# A nanobody against LuxU, side chain by side chain

The target was the Vibrio phosphorelay protein LuxU: MIKYRIDEALFQKSTGAEFTSNKGIHFRRLAVSGLKALHADVIEQSYSNKTLAHRLKGIVSACGLNDVASVCQKLELYDGVLNEKRTRKIISDMALNSICSLSI

The starting nanobody, numbered sequentially along its chain, was: EVQLVESGGGLVQPGGSLRLSCAASGFTFSLYVMYWVRQAPGKGLEWVSEIFPDGDLTKYADSVEGRFTISRDNAKNTLYLQMNSLRPEDTAVYYCAKLNFSFSGGEIYFGSRGQGTLVTVSS

In silico complex, binder last:
Amino acid sequence: MIKYRIDEALFQKSTGAEFTSNKGIHFRRLAVSGLKALHADVIEQSYSNKTLAHRLKGIVSACGLNDVASVCQKLELYDGVLNEKRTRKIISDMALNSICSLSI
Amino acid sequence: EVQLVESGGGLVQPGGSLRLSCAASGFTFSLYVMYWVRQAPGKGLEWVSEIFPDGDLTKYADSVEGRFTISRDNAKNTLYLQMNSLRPEDTAVYYCAKLNFSFSGGEIYFGSRGQGTLVTVSS
């Protein structure tokens, strides 16, 4: 598991709460729960990679995970050109590492 | 497709109790944060309660804390709200809702909700 760098200033701007405050911790728990549900959908292959990348981008953008959001945007933009199995693995790994990065 | 069906509403006197249920299907219920929200006549949606997937974390609006209890049975895909010491101001249509994350700054939206169940608290 890899911990990503979190832009805590952006986290505070986005959520209105400091990353380690009680309100910030509550937001992180909500995000982790959303990421776990997303990861389950990745494993079940229930949605297209474009949809999964879009959903992942939505969660991680709110959390100050800028590098992950940038990769998600590229995966979404170049859908149909990229290897589908490799792309799904990238989304899966980013979801798990984002969970690790936000976990208390 | 996500389906949420609320039940258990009715007419009750002040000080009475009701238990609401919400049957869920079309998603993996045990993985989602779930909510009760309500809408009083002529008012907007008001957040009531929140429960995490394994039931270990719950939150309540100040107006209902100590009187209402949220719970879930993941084996039955069912969410519950036990409402005690009911007051006329609790009169509303009650909805269960699934957490949906928004891209717009991390705000929580209740876009997936049922048709609701009416609770009327009146003498």

All structures and binding outcomes here were predicted by computation, and none was measured.

## The CDR1 and CDR3 loops

The first variant, Y35R in CDR1, seemed to leave predicted affinity intact. Tyrosine and arginine both only grazed the target's Leu30, and the binder's Leu57 lost its packing against target Arg29 at no evident cost. The starting design remained the incumbent, the best so far and the parent of the next variant.

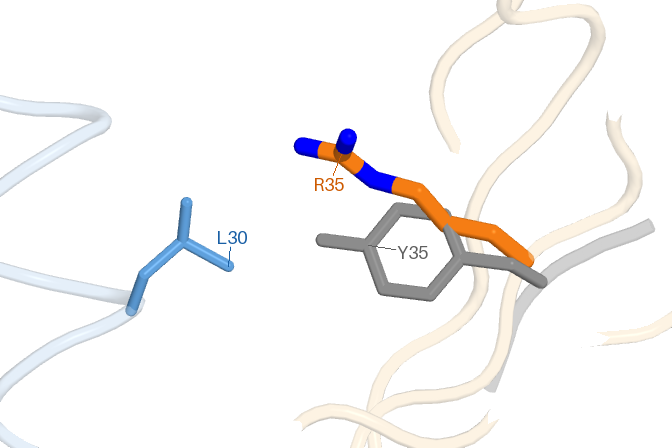
Y35R beside target Leu30, with the old side chain in gray, the new one in orange and the target in blue. The close-ups each come from a single predicted structure, whose polar contacts are dashed; some don't hold up in repeat predictions, and the text doesn't count them.

Per the model, F103R in CDR3 probably boosted affinity. Phenylalanine had rested on target Lys57 and Gly58, whereas arginine found no steady partner. Elsewhere, binder Tyr32 gained a hydrogen bond to target Arg55, and binder Leu57 came off target Arg29. The benefit may therefore have been indirect. This variant became the incumbent.

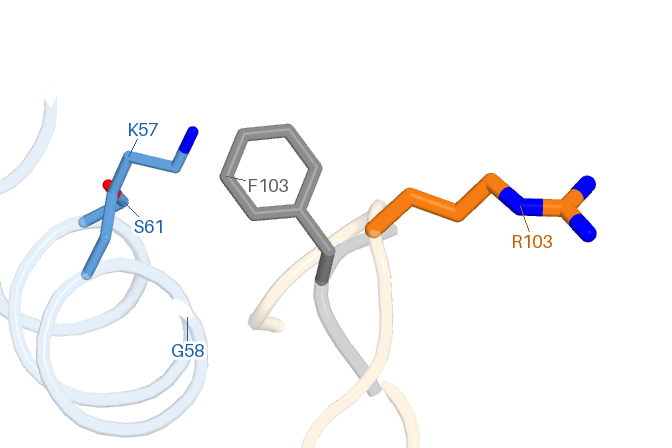
F103R with target Lys57, Gly58 and Ser61.

Relative to that incumbent, G26M+F101Y made the predicted interaction much weaker. The model could no longer place the nanobody reliably. In CDR1, Gly26 had merely brushed target Tyr47, while CDR3's Phe101 had nestled against target Phe27, Leu30, Ala31 and Ile59. A hydroxyl could be costly on such a greasy patch, though either substitution might have been responsible.

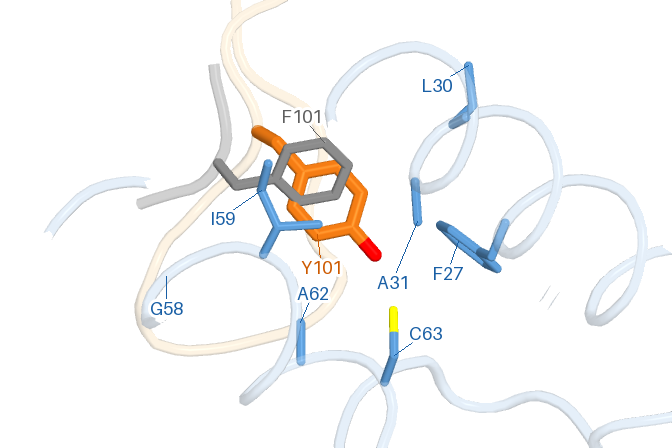
F101Y among target Phe27, Leu30, Ala31 and Ile59.

L31R+G105M appeared to enhance predicted affinity. In CDR1, Leu31 had leaned on target Ala37; the longer, positively charged arginine reached target Ala40 and formed a salt bridge with Glu44. In CDR3, position 105 traded glancing contact with target Gly58 and Ala62 for a light touch on Ser14, and binder Ile108 picked up target Phe27. Both substitutions joined F103R in the new incumbent.

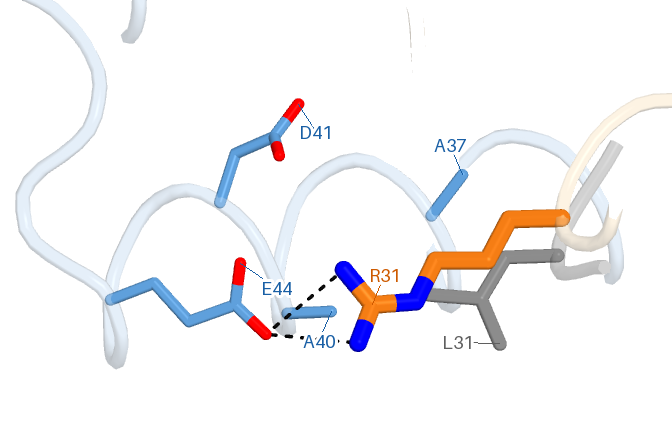
L31R with target Ala37, Ala40, Asp41 and Glu44.

## Around the target's Phe27 and Ile59

According to the model, F101L probably lowered affinity. Leucine still met target Phe27, Ala31 and Ile59, but packing was lost elsewhere: the binder's Phe52, Arg103 and Ile108 let go of the target's His26, His54 and Phe27, respectively. The phenyl ring may have helped seat the surrounding interface.

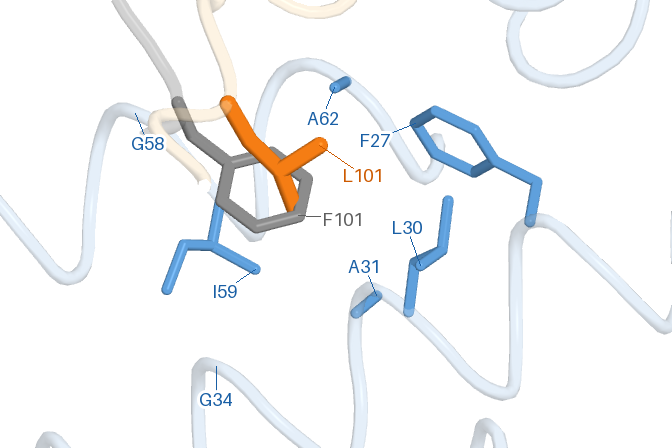
F101L among target Phe27, Ala31 and Ile59.

Compared with the incumbent, F101M+R103H weakened the modelled interaction. The flexible methionine touched target Leu30 and Ala31 but gave up Phe27 and Ile59. Histidine had no stable partner where arginine had lain against target His54, and binder Ile108 again lost target Phe27. Both substitutions could have contributed.

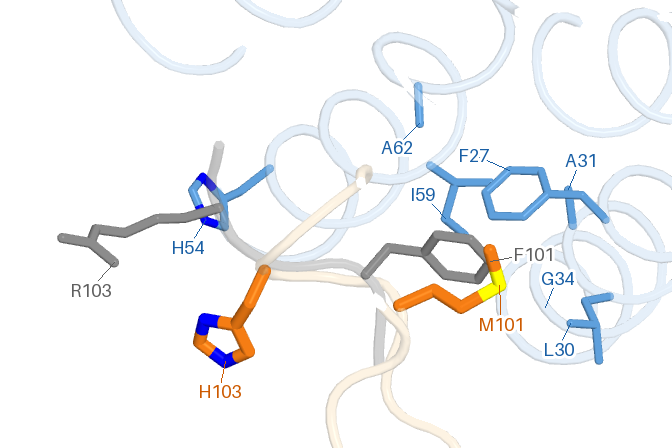
F101M+R103H with target Phe27, Leu30, Ala31, His54 and Ile59.

## The target's His26 and the interface rim

Y35R+K59I seemed to diminish predicted affinity sharply. Binder position 35 still skimmed target Leu30, and isoleucine in CDR2 kept lysine's packing on target His26, but binder Tyr32 lost its hydrogen bond to target Arg55. The earlier neutrality of Y35R cast suspicion on K59I, although that result came from a different parent.

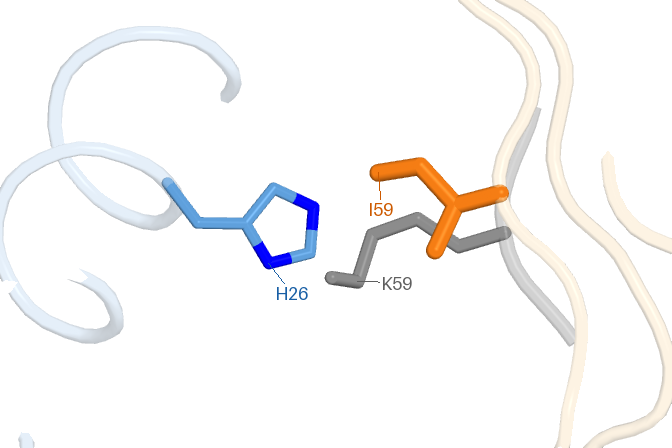
K59I beside target His26.

Per the model, M105S probably lowered affinity a great deal. No dependable binding arrangement emerged. Methionine had made only fleeting contact with target Ser14, so the contacts did not explain a loss this large.

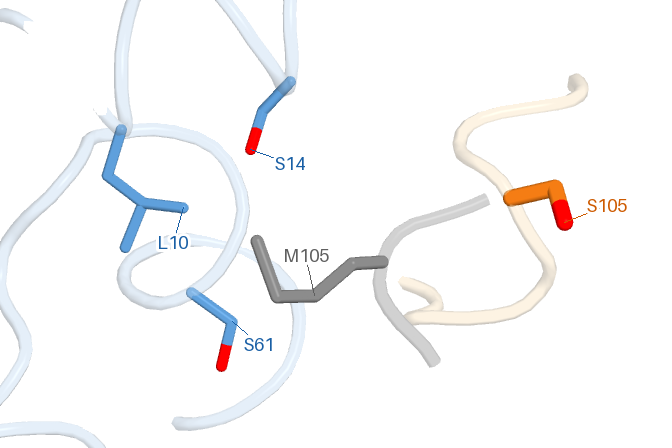
M105S laid onto the incumbent's pose, with target Leu10, Ser14 and Ser61.

Relative to the incumbent, R31G+P53L made the computed interaction far weaker, leaving the complex poorly defined. Glycine removed the side chain that had met target Ala40 and Glu44. Leucine replaced a rigid CDR2 proline that had just grazed target Ser33. A lost salt bridge and altered loop shape were both plausible causes.

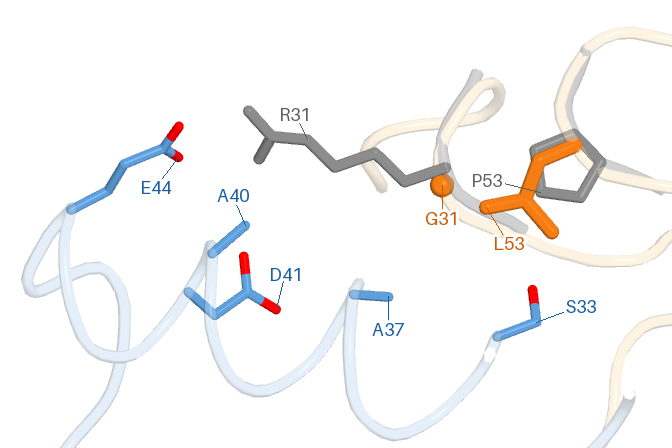
R31G+P53L laid onto the incumbent's pose, with target Ser33, Ala40 and Glu44.

## The aromatic contacts and the CDR3 edge

F52E+R103Y appeared to cut predicted affinity steeply, and the model settled on no clear placement. In CDR2, Phe52 had covered target His26, Arg29, Leu30 and Ser33. Glutamate was presumably a poor substitute for that broad ring, even near a positive charge, but replacing the arginine on target His54 may also have mattered.

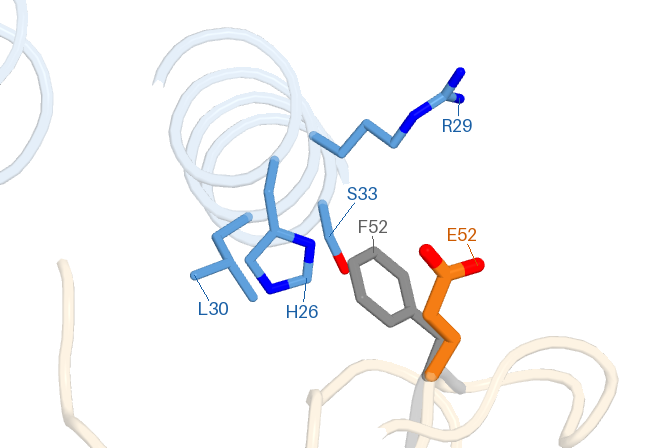
F52E overlaid on the incumbent's pose, with target His26, Arg29, Leu30 and Ser33.

In the model, Y32R probably reduced affinity greatly, with no convincing complex. This CDR1 tyrosine had rested on target Ala37 and hydrogen-bonded to Arg55. Arginine removed the ring and would have brought a positive charge close to another, a likely source of repulsion.

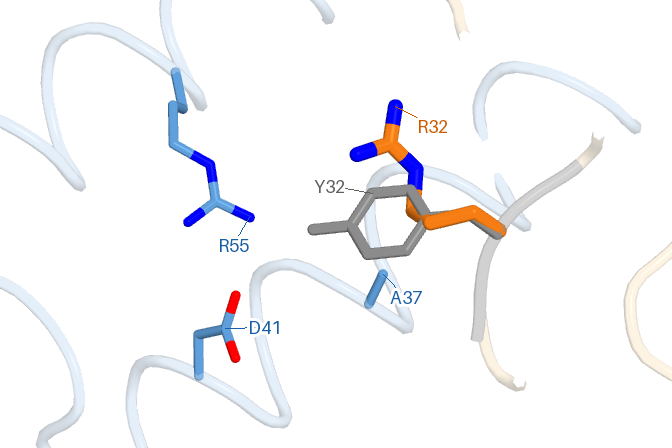
Y32R overlaid on the incumbent's pose, with target Ala37, Asp41 and Arg55.

Against the incumbent, the reversion M105G made the predicted interaction neither stronger nor weaker. Glycine gave up the faint contact with target Ser14 and held no other. This pointed to L31R as the source of the earlier paired gain, while leaving serine's result unexplained. The incumbent kept Met105.

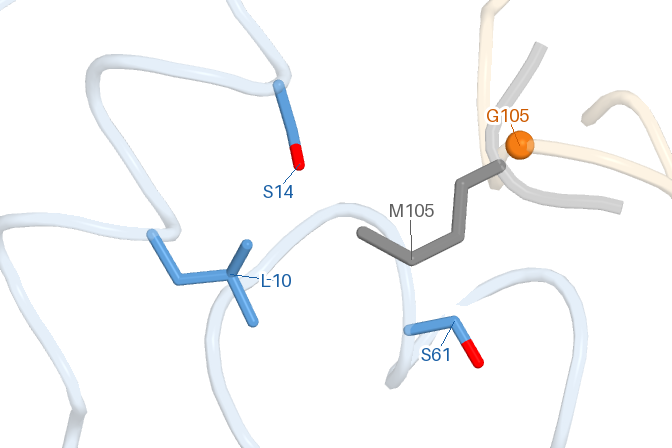
M105G with target Leu10, Ser14 and Ser61.

## CDR1 and CDR3 around the target's Leu30

R31D+V33W seemed to diminish modelled affinity severely, and the nanobody's position became uncertain. Aspartate reversed the charge facing target Glu44, while tryptophan added bulk where CDR1's Val33 had fitted against target Leu30. Repulsion, crowding or both could have accounted for the result.

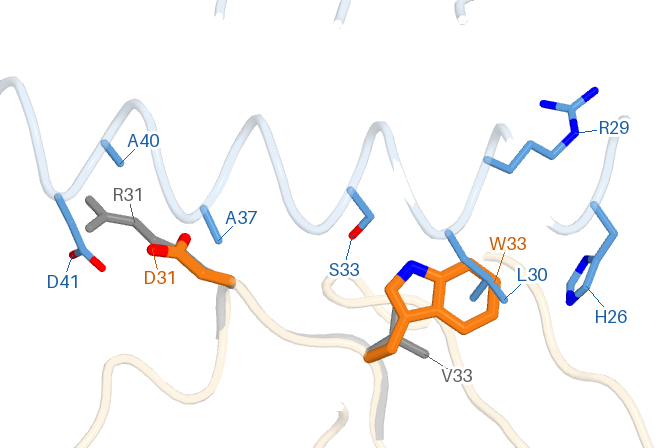
R31D+V33W laid onto the incumbent's pose, with target Leu30, Ser33, Ala40 and Asp41.

Per the model, F101W probably lowered affinity. Tryptophan kept target Ala31 and Ile59 and added Leu30 and Ala62, but lost Phe27. With leucine also falling short, the shape of the side chain seemed to matter more than sheer hydrophobic bulk.

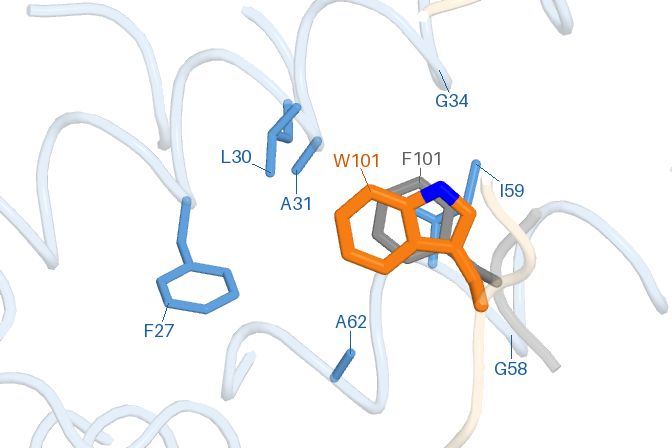
F101W among target Phe27, Leu30, Ala31, Ile59 and Ala62.

Compared with the incumbent, R103L made the predicted interaction weaker. Leucine retained target His54 and even added Lys57, so the contacts offered no direct explanation. Arginine had now outperformed both phenylalanine and leucine, perhaps because this position preferred a side chain comfortable in water.

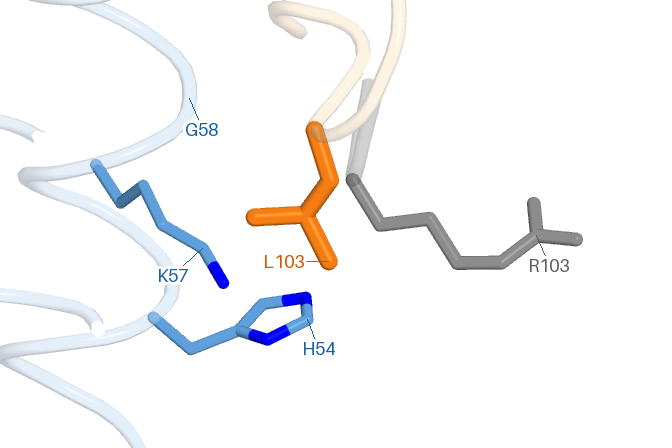
R103L with target His54, Lys57 and Gly58.

F101N appeared to reduce predicted affinity drastically, yielding no trustworthy complex. Small, polar asparagine was presumably unable to replace the ring against target Phe27, Ala31 and Ile59. The penalty exceeded those for leucine and tryptophan, consistent with a patch that favored nonpolar partners.

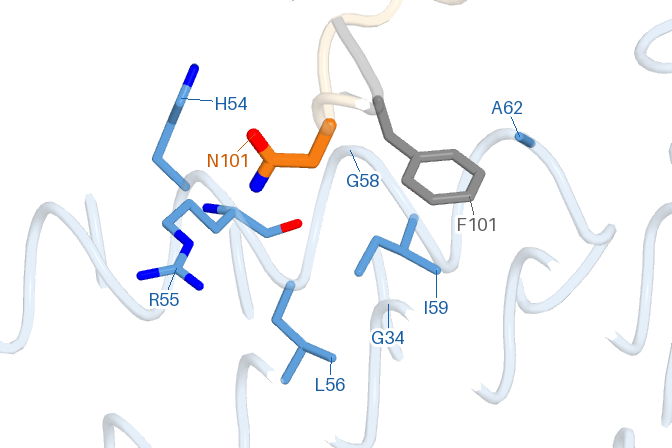
F101N laid onto the incumbent's pose, with target Gly34, Gly58, Ile59 and Ala62.

## CDR2 and CDR1 along the target's Arg29 to Glu44

According to the model, F52E+L57W probably lowered affinity by a wide margin, with no reliable docking. The binder again lacked the ring spanning target His26, Arg29, Leu30 and Ser33. A bulky tryptophan in place of CDR2's Leu57, which had only brushed target Arg29, brought no rescue and may have added harm.

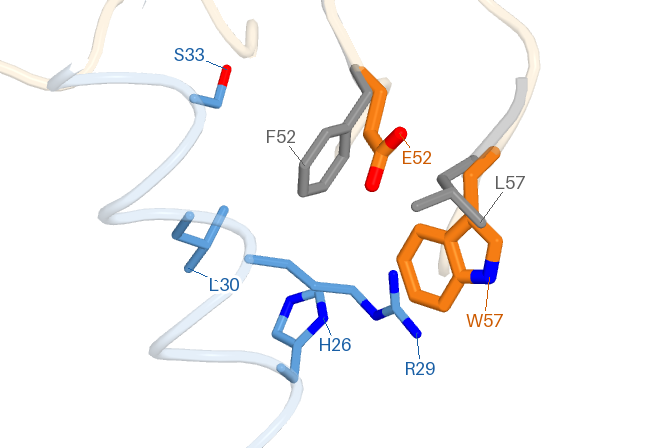
F52E+L57W overlaid on the incumbent's pose, with target His26, Arg29, Leu30 and Ser33.

Relative to the incumbent, R31L+L57V made the computed interaction much weaker. Binder Leu31 returned to target Ala37, abandoning Ala40 and the Glu44 salt bridge. Binder Val57 had no steady contact, and binder Arg103 slipped off target His54. This fitted an important role for the salt bridge, although L57V was not tested alone.

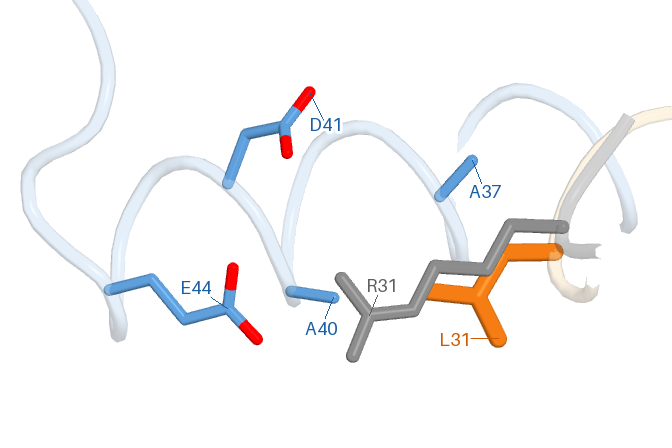
R31L with target Ala37, Ala40, Asp41 and Glu44.

V33I seemed to diminish predicted affinity greatly, leaving no well-defined complex. Isoleucine is only one carbon larger than the valine that had sat against target Leu30, which suggested very little spare room there.

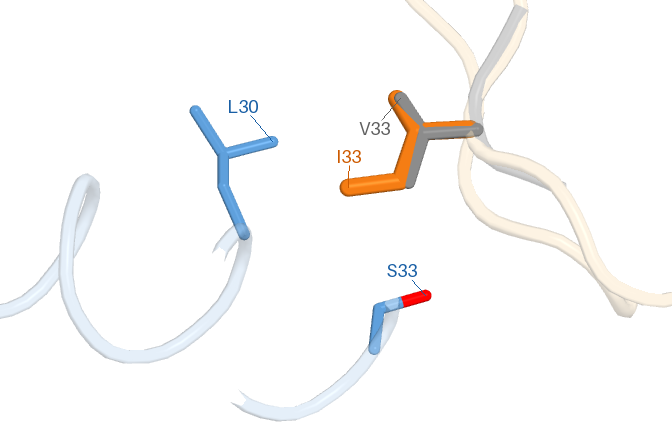
V33I laid onto the incumbent's pose, with target Leu30 and Ser33.

## The whole interface

The best design carried L31R+F103R+G105M. It was predicted to bind far better than the start, with moderate confidence in the modelled interface.

Its sequence was: EVQLVESGGGLVQPGGSLRLSCAASGFTFSRYVMYWVRQAPGKGLEWVSEIFPDGDLTKYADSVEGRFTISRDNAKNTLYLQMNSLRPEDTAVYYCAKLNFSRSMGEIYFGSRGQGTLVTVSS

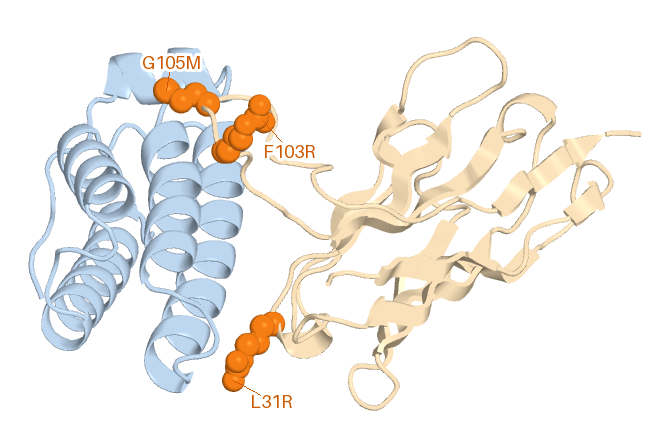
The final complex, with LuxU in pale blue, the nanobody in pale orange and side chains that differ from the start as orange spheres.

The predictions favored a closely fitted nonpolar core against LuxU's helices: binder Phe101 on target Phe27, Ala31 and Ile59, and a compact Val33 on target Leu30, supported by the binder's Leu99 and Ile108. Binder Phe52 covered target His26, Arg29, Leu30 and Ser33, though it was only ever replaced alongside another residue.

Around that core, they favored polar partners: binder Arg31 for target Glu44, binder Tyr32 for target Arg55, and arginine over a hydrophobic residue at binder position 103. The binder's Glu50 and Lys59 met target His26, while its position 105 accepted methionine or glycine but not serine.

The substitutions to avoid, by these predictions, were extra bulk at binder position 33, a positive charge at 32, and a smaller, larger or polar replacement for the phenylalanine at 101. Every variant that gave up the binder's Arg31 or Phe52 also fared much worse.